The target is the DUF4224 domain-containing protein from Comamonas, possibly one domain of a longer chain. The binder is an antibody Fv, with heavy chain HC and light chain LC, numbered sequentially along each chain rather than by an antibody scheme.

Target sequence: MAEFLTSQERRELTGFAWRGKQADWLRSKGLPFKTDGSRLIVLRTHVHQWLAGKKFSGGGGVNLGAIK

Starting design: VH: QVQLVQSGGEVKKPGASVKVSCKASGYTFTKYYISWVRQAPGQGLEWMGWINPKNGLTNYEQKFQGRVTMTTDTSTGTAYMELRSLTSDDTAVYYCARERLPGGGGGGSDDMDVWGQGTTVTVSS VL: DIQLTQSPDSLAVSLGERATINCKSSQSSSLSQFLNFALAWYQQKPGQPPKLLIYWASKRASGVPDRFSGSGSGTDFTLTISSLQAEDVAVYYCQQDLVFPYTFGGGTKVDIK

Modelled complex:
Amino acid sequence: MAEFLTSQERRELTGFAWRGKQADWLRSKGLPFKTDGSRLIVLRTHVHQWLAGKKFSGGGGVNLGAIK
Amino acid sequence: QVQLVQSGGEVKKPGASVKVSCKASGYTFTKYYISWVRQAPGQGLEWMGWINPKNGLTNYEQKFQGRVTMTTDTSTGTAYMELRSLTSDDTAVYYCARERLPGGGGGGSDDMDVWGQGTTVTVSS
Amino acid sequence: DIQLTQSPDSLAVSLGERATINCKSSQSSSLSQFLNFALAWYQQKPGQPPKLLIYWASKRASGVPDRFSGSGSGTDFTLTISSLQAEDVAVYYCQQDLVFPYTFGGGTKVDIK
């Protein structure tokens, strides 16, 4: 199982092909992501946790990094 | 009490447009996506698209791309769905529905837990 | 696109007996592994909007009687009515909202035999 969502998986999950709209959707749904230049990175483990009811908070000190 | 109340039924001629309203109450309108779903007489449910009322972001099922526009008025808590270039195949009951989980709160994909009463649109020549 | 196929199309069951409705998803996405977190069941009676019965494949929505249960994972899901009541005559739909576009099954009409 790949560590990151593929481009096709991001399109399917968000319903958008454009990185900016994908990011808007992810942000509005509270699903963590990172950008690396033109690349949008979504961890597969975060998707699983989010779907299972995990609430993610922004910024330092919250448990984003500790959740697997 | 969470409610979605839709505008009344309409009779349209082919080629016309229809705009259905969906007034939300009892919750924070901008926190929940609104989906539109339709049902032709004797047929199943057909998902049309969603709108995020917070920022106006929309996404439509490909069948409706170019013919549908979904909007919101956050000052009144009202969602709108406009369908253009109507044909008799568009005769259906149109529903608005709120997704169960608020945005930014986690909890995964959203099923629709609150539905409007439906708006019958009849397209006849 | 994830296609949902319901079976049977219609079902006649005696009062008090068990009704079983199946929903099978296509495997058109690797995200389908998560489908049980996004699979819902709706009940629709004539002239009414759909009513959410089950979400996350198995969780009953508020106010739904215990005779309704959902089960399944992967691509195969089941709605069970353990003891059919007259008020349960309706069309039942499964629905997924994991993969855009969101899709419904074709529906299963449940009648009393």

The starting design sits mainly on the target's helices. On one side, HC W50, L57 and N59 gather around target F16, while HC E99 and D110 form salt bridges with target K29. On the other, LC F34, F37 and L98 cover a greasy patch around target H48, L51 and A52. Between them, LC S29 and S30 hydrogen-bond to target E12 and E9.

Each mutant below is compared with the best design so far, which I call the baseline. Every structure here, and every gain, loss or tie, is a computed estimate, not a measurement.

### Mutant 1: HC G108L + LC L31T

G108 is in CDR-H3, where its backbone hydrogen-bonds to the backbone of target W50. L31 is in CDR-L1 and lies against target E9 and L13. One substitution adds a bulky side chain, and the other swaps a greasy one for a smaller, more polar one.

The effect of HC G108L + LC L31T on binding is predicted to be strongly detrimental, so the baseline stays. The model no longer places either residue reliably against the target. Losing greasy surface beside L13 may contribute, but the pair can't be separated here.

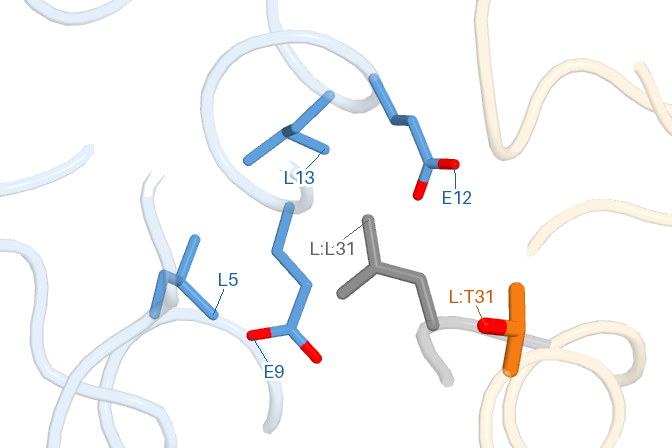
LC L31T laid onto the earlier design's pose, near target L5, E9, E12 and L13, with the old side chain in gray, the new one in orange and the target's residues in blue. Dashes in these pictures mark polar contacts in a single prediction; the discussion ignores those that don't recur across predictions.

### Mutant 2: LC F34L + LC F37L

Both phenylalanines are in CDR-L1. F34 covers target H48 and L51, and F37 covers the same two residues plus A52. Leucine keeps both positions hydrophobic but removes the rings.

Following LC F34L + F37L, this binder is expected to bind the target much less tightly. The baseline is unchanged. Neither leucine settles into a dependable modelled position. A likely reason is the loss of aromatic surface over H48 and L51, though this mutant can't say which ring matters more.

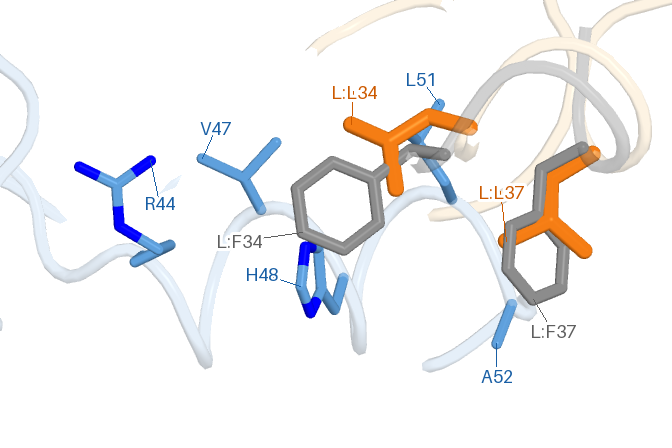
LC F34L and F37L near target R44, V47, H48, L51 and A52.

### Mutant 3: HC L57F

L57 is in CDR-H2 and rests on target F16 and K21. Phenylalanine is also hydrophobic, but larger and flat.

[HC L57F] binding outlook: likely negative, a clear loss though not among the severe ones. The baseline stays. F57 now lies against target D24 instead of F16 and K21. The bigger ring probably doesn't fit where leucine did, so it trades a greasy neighbor for an acidic one.

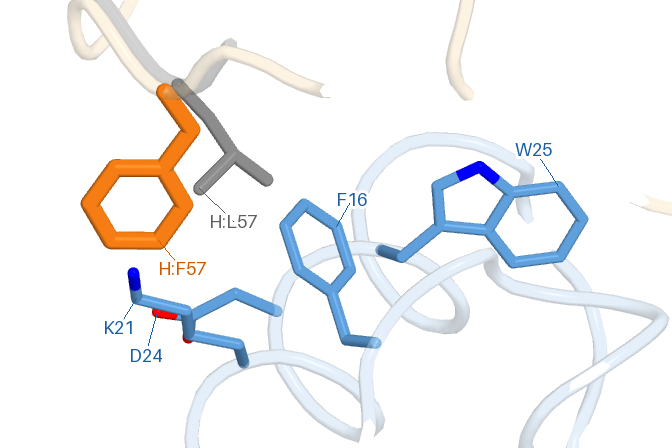
HC L57F near target F16, K21, D24 and W25.

### Mutant 4: LC S29Y

S29 is a small CDR-L1 residue that hydrogen-bonds to target E12. Tyrosine keeps a hydroxyl but puts it at the end of a large ring.

Variant LC S29Y -> predicted affinity loss, and a large one. The baseline stays. The interface around Y29 is no longer modelled with confidence, and the bond to E12 is not recovered. Since tyrosine can still hydrogen-bond, size is the likelier problem.

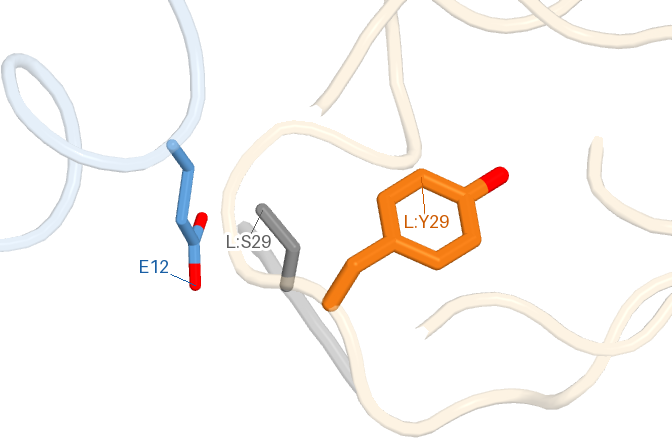
LC S29Y near target E12.

### Mutant 5: HC G107L + LC S29Y

The tyrosine substitution returns, now with a partner in CDR-H3. G107 only grazes target W50, G53 and K54, while S29 still has its hydrogen bond to E12.

Looked at HC G107L + LC S29Y today. Predicted call: it strongly reduces binding, and the baseline stays. Neither new side chain gets a trustworthy placement. S29Y alone already comes with a loss this severe, so the result says little about leucine at 107. At most, L107 doesn't appear to rescue the tyrosine.

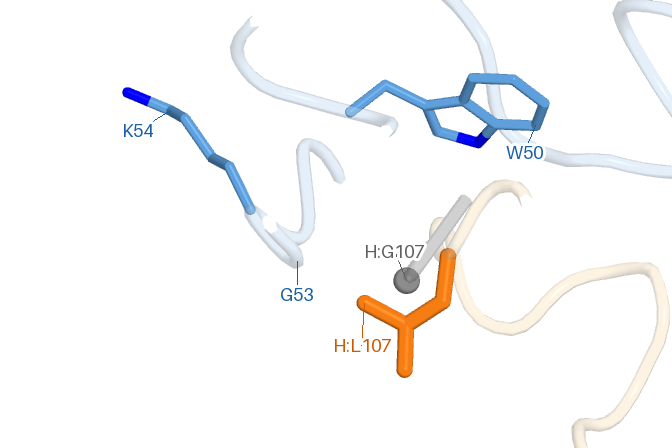
HC G107L near target W50, G53 and K54.

### Mutant 6: LC F34I

This takes one of the two CDR-L1 phenylalanines by itself. F34 covers target H48 and L51. Isoleucine is hydrophobic too, but branched and without a ring.

The effect of LC F34I on binding is predicted to be severely detrimental. The baseline is kept. I34 has no reliable modelled contacts. Greasiness alone seems not to be enough at this position, where the size and flat face of an aromatic ring probably matter. That makes the loss of F34 a plausible contributor to the failure of the double leucine mutant.

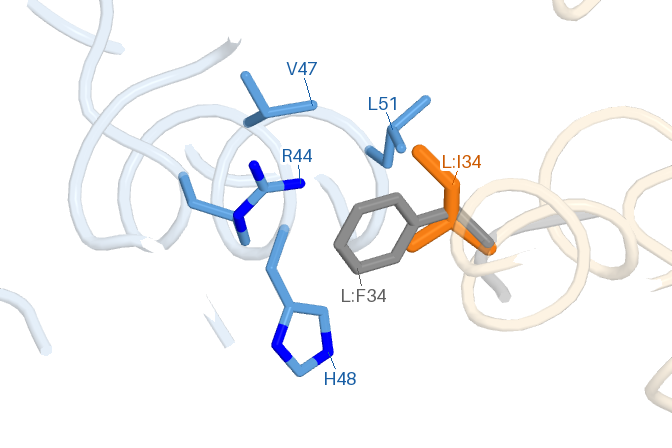
LC F34I laid onto the earlier design's pose, near target R44, V47, H48 and L51.

### Mutant 7: HC Y33F + HC G104N

Y33, in CDR-H1, hydrogen-bonds to target S28 and lies against K29. G104, in CDR-H3, makes a backbone-to-backbone hydrogen bond with S28. One substitution removes a hydroxyl, and the other adds a polar side chain.

Following HC Y33F + G104N, this binder is predicted to bind the target more tightly, and it becomes the new baseline. F33 rests on S28 and K29, while N104's side chain hydrogen-bonds to the backbone of target G30. Elsewhere, HC N52 gains a hydrogen bond to S28 and HC L57 reaches W25. These new contacts may offset the lost tyrosine bond, but the two substitutions can't be credited separately.

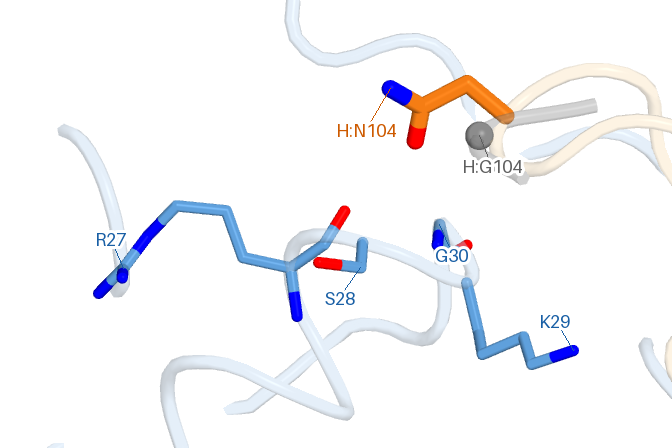
HC G104N near target R27, S28, K29 and G30.

### Mutant 8: LC F100S

F100 is in CDR-L3. Its backbone hydrogen-bonds to the backbone of target E12, and its ring lies against G15. Serine removes the ring.

[LC F100S] binding outlook: likely neutral. With no predicted advantage, it isn't carried forward. S100 keeps the backbone bond to E12 but loses the contact with G15, which HC N59 now touches instead. The ring's contribution appears small, probably because the backbone bond doesn't depend on the side chain.

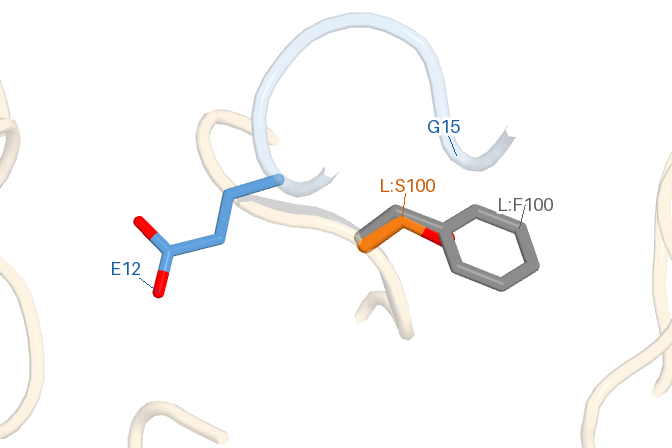
LC F100S near target E12 and G15.

### Mutant 9: LC V99I

V99 is next door in CDR-L3 and lies against target E12. Isoleucine is the same kind of side chain with one more carbon.

Variant LC V99I -> predicted affinity gain, and I99 joins the baseline. The listed contact is unchanged: I99 still lies against E12. A little extra hydrophobic surface is a reasonable guess at the cause, but the contacts themselves don't explain the improvement.

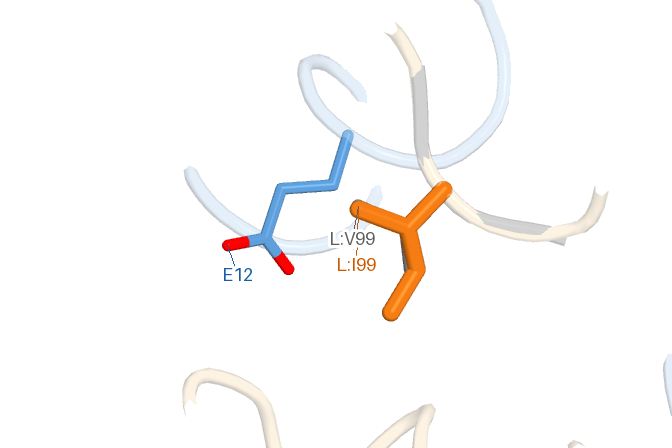
LC V99I near target E12.

### Mutant 10: HC N104G + LC A38R

In the current baseline, N104 merely brushes target S28, K29, G30 and K55, so its earlier hydrogen bond to G30 is no longer there. A38, in CDR-L1, has no steady target contact. This mutant restores the original glycine at 104 and puts a long, positively charged side chain at 38.

Looked at HC N104G + LC A38R today. Predicted call: it enhances binding, and both changes carry forward. G104 forms a backbone-to-backbone hydrogen bond with K29, and R38 lies along L51. In exchange, the HC N55 bond to S28 and the L57 contact with W25 disappear. Arginine's length probably lets it reach L51 where alanine could not, but the gain belongs to the pair.

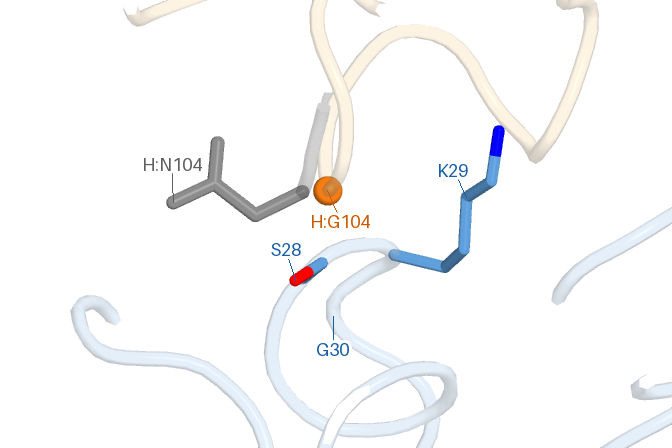
HC N104G near target S28, K29 and G30.

### Mutant 11: HC F33L + LC S29I

F33 now lies against target W25, S28 and K29, and S29 still hydrogen-bonds to E12. Leucine takes away the ring at 33, and isoleucine takes away the polar group at 29.

The effect of HC F33L + LC S29I on binding is predicted to be heavily detrimental, so the baseline stays. Neither replacement is confidently placed. Isoleucine cannot make a side-chain hydrogen bond to E12, which may be part of the problem, but leucine at 33 could be equally responsible.

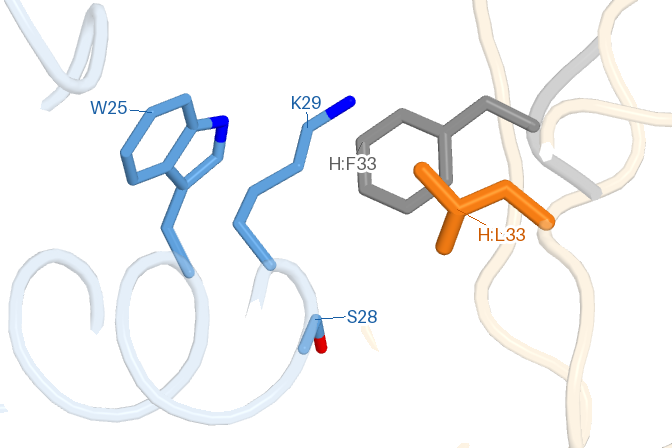
HC F33L near target W25, S28 and K29.

### Mutant 12: HC G108F

G108, in CDR-H3, just brushes target W50 in this baseline. Phenylalanine puts a large aromatic side chain where there was none.

Following HC G108F, this binder is expected to bind the target more tightly, and F108 becomes part of the baseline. Yet F108 itself makes no steady contact with the target. What changes is its neighbor P102, which now lies against both W50 and L51. The benefit therefore looks indirect, perhaps through a different arrangement of the loop.

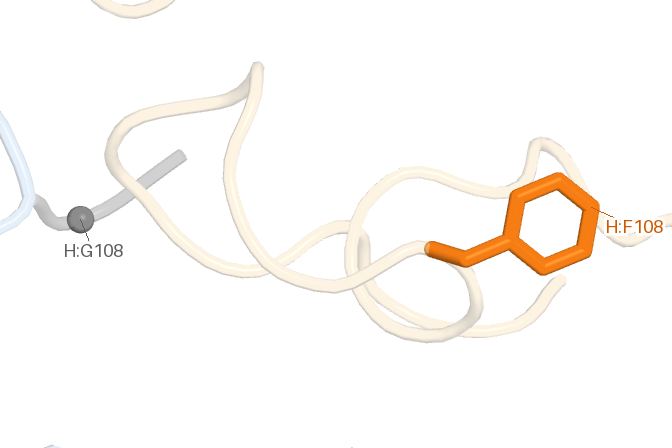
HC G108F, with the old binder laid onto the new pose; no target residue is close enough to be drawn.

### Mutant 13: LC F37Q + LC Y102V

F37 covers target H48, L51 and A52. Y102, in CDR-L3, only grazes W25. Glutamine makes position 37 polar, and valine shrinks position 102.

[LC F37Q + Y102V] binding outlook: likely negative, by a wide margin. The baseline stays. Q37 touches only L51, V102 has no steady contact, and the whole binder shifts on the target. HC F33 loses W25, and HC P102 loses both W50 and L51. A polar side chain suits this greasy patch poorly, which may be one cause, but the pair leaves the blame shared.

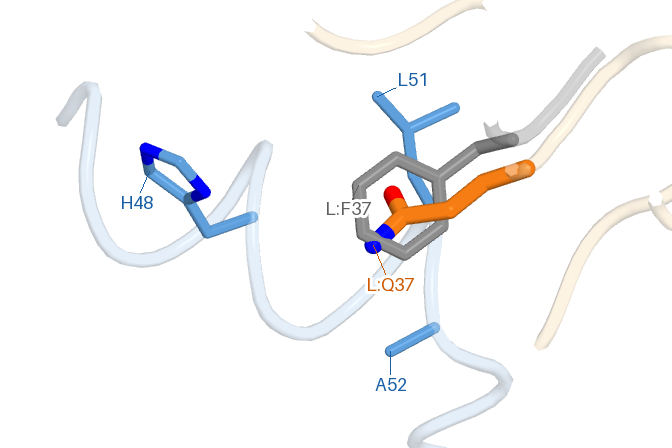
LC F37Q near target H48, L51 and A52.

### Mutant 14: HC L57E + LC F100W

L57 now rests on target F16 and D24. F100 keeps its backbone bond to E12 and its contact with G15. One substitution introduces a negative charge, and the other enlarges an aromatic ring.

Variant HC L57E + LC F100W -> predicted affinity loss, again a large one. The baseline stays. W100 preserves both of F100's contacts. E57 still touches F16, but its negative charge sits close to the like charge of D24. That repulsion is a plausible cause, though not an isolated one. HC F33 also loses W25, and P102 loses W50 and L51.

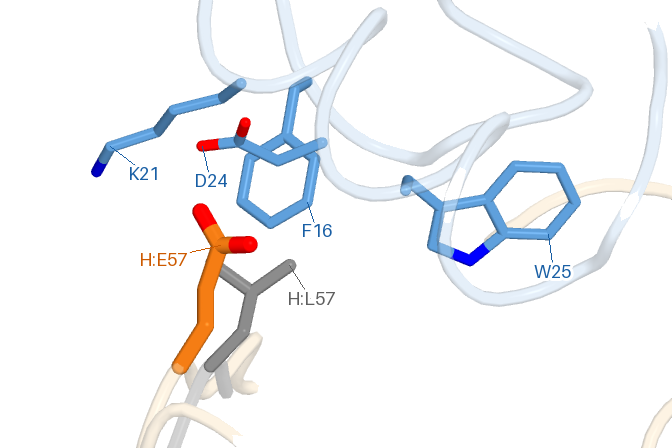
HC L57E near target F16, K21, D24 and W25.

### Mutant 15: HC W50R

W50, in CDR-H2, spreads over target F16 and W25. Arginine is long enough to reach across, but it is charged and not aromatic.

Looked at HC W50R today. Predicted call: it greatly reduces binding, and the baseline stays. R50's side chain hydrogen-bonds to the backbone of target T14 and still touches W25, but the F16 contact is gone, as is P102's contact with L51. The new hydrogen bond probably doesn't repay the lost aromatic surface.

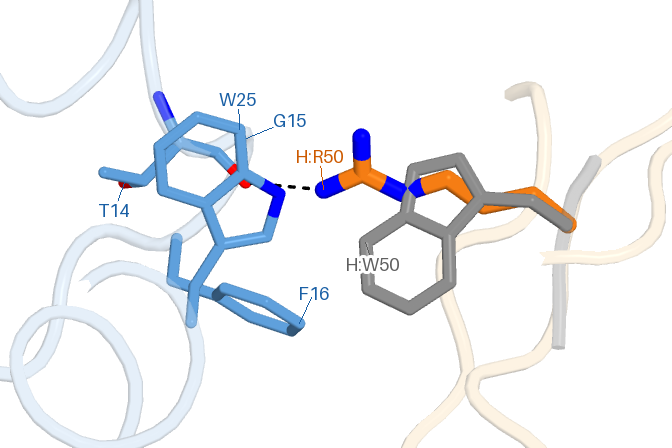
HC W50R near target T14, G15, F16 and W25.

### Mutant 16: LC F37L

Here F37 is changed alone. It covers target H48, L51 and A52, and leucine offers a smaller hydrophobic side chain.

The effect of LC F37L on binding is predicted to be neutral, so the baseline keeps its phenylalanine. L37 holds on to L51 but gives up H48 and A52. Staying hydrophobic against L51 may be enough here.

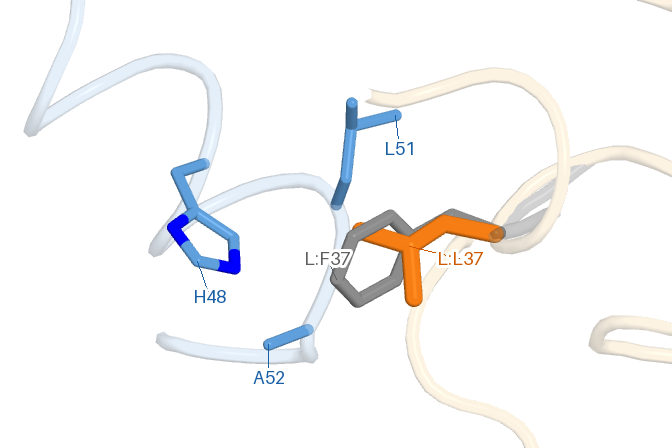
LC F37L near target H48, L51 and A52.

### Mutant 17: HC F33L

This tests leucine at 33 without a partner. F33 lies against target W25, S28 and K29.

Following HC F33L, this binder is predicted to bind the target far less tightly, and the baseline stays. L33 only grazes K29, and the pose shifts. HC N59 gains a side-chain hydrogen bond to the backbone of T14 and a contact with G15, and LC F100 gains one with E12. However, HC N52 loses its bond to S28, and P102 loses W50 and L51. Leucine probably lacks the aromatic surface needed beside W25.

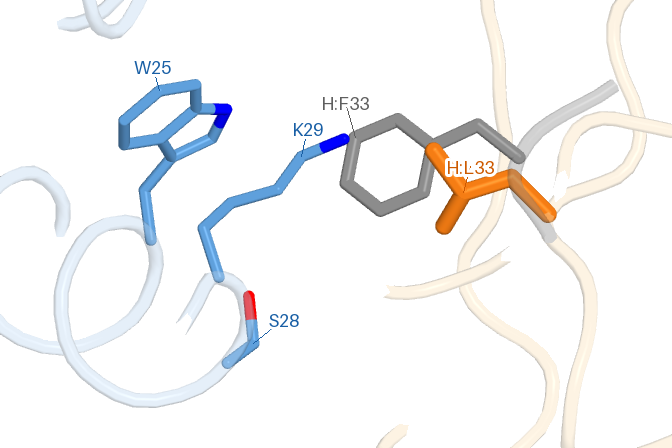
HC F33L near target W25, S28 and K29.

### The final design

The best design overall is the baseline that came out of mutant 12. It carries HC Y33F and G108F plus LC A38R and V99I, with HC 104 back to its original glycine. It is predicted to bind far better than the starting design.

Final design: VH: QVQLVQSGGEVKKPGASVKVSCKASGYTFTKYFISWVRQAPGQGLEWMGWINPKNGLTNYEQKFQGRVTMTTDTSTGTAYMELRSLTSDDTAVYYCARERLPGGGGGFSDDMDVWGQGTTVTVSS VL: DIQLTQSPDSLAVSLGERATINCKSSQSSSLSQFLNFRLAWYQQKPGQPPKLLIYWASKRASGVPDRFSGSGSGTDFTLTISSLQAEDVAVYYCQQDLIFPYTFGGGTKVDIK

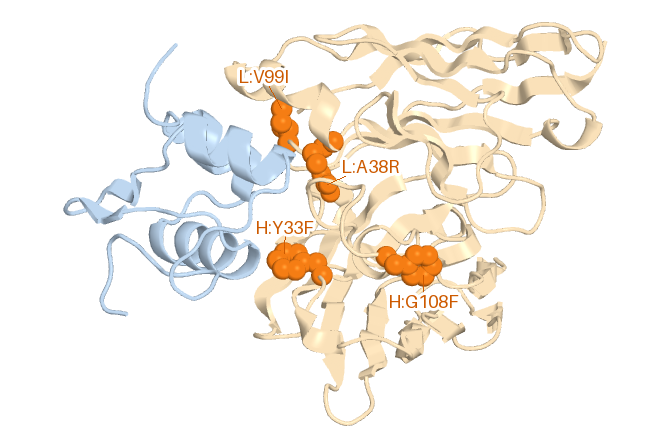
The whole final complex, with the target in pale blue, the binder in pale orange, and the side chains that differ from the start as orange spheres.

### What this target wants from a binder

The predictions favor aromatic side chains at a few key places. HC W50 should stay tryptophan over target F16 and W25, as arginine fares badly. HC 33 wants a ring beside W25, S28 and K29: leucine fails even alone, while phenylalanine came in with a gain shared with G104N. LC F34 looks equally demanding over H48 and L51, since isoleucine is not enough. LC 37 is more forgiving, with leucine about as good as phenylalanine. Glutamine there is suspect, but was only seen beside Y102V.

HC 57 favors leucine. Phenylalanine is worse, and glutamate near D24 looks risky, though it was only tried with another change. LC 29 favors a small polar serine facing E12: tyrosine alone is costly, and isoleucine failed only in company. Isoleucine is preferred over valine at LC 99, whereas the side chain at LC 100 can shrink to serine with little predicted change.

Some advice stays tentative. Arginine at LC 38 and glycine at HC 104 arrived together, so neither has sole credit. Phenylalanine at HC 108 helps without touching the target, a reminder that a loop residue can matter through its neighbors. Overall, the predictions favor keeping the broad aromatic contacts and the small polar ones near E9 and E12, and avoiding bulk at LC 29 or extra negative charge near D24.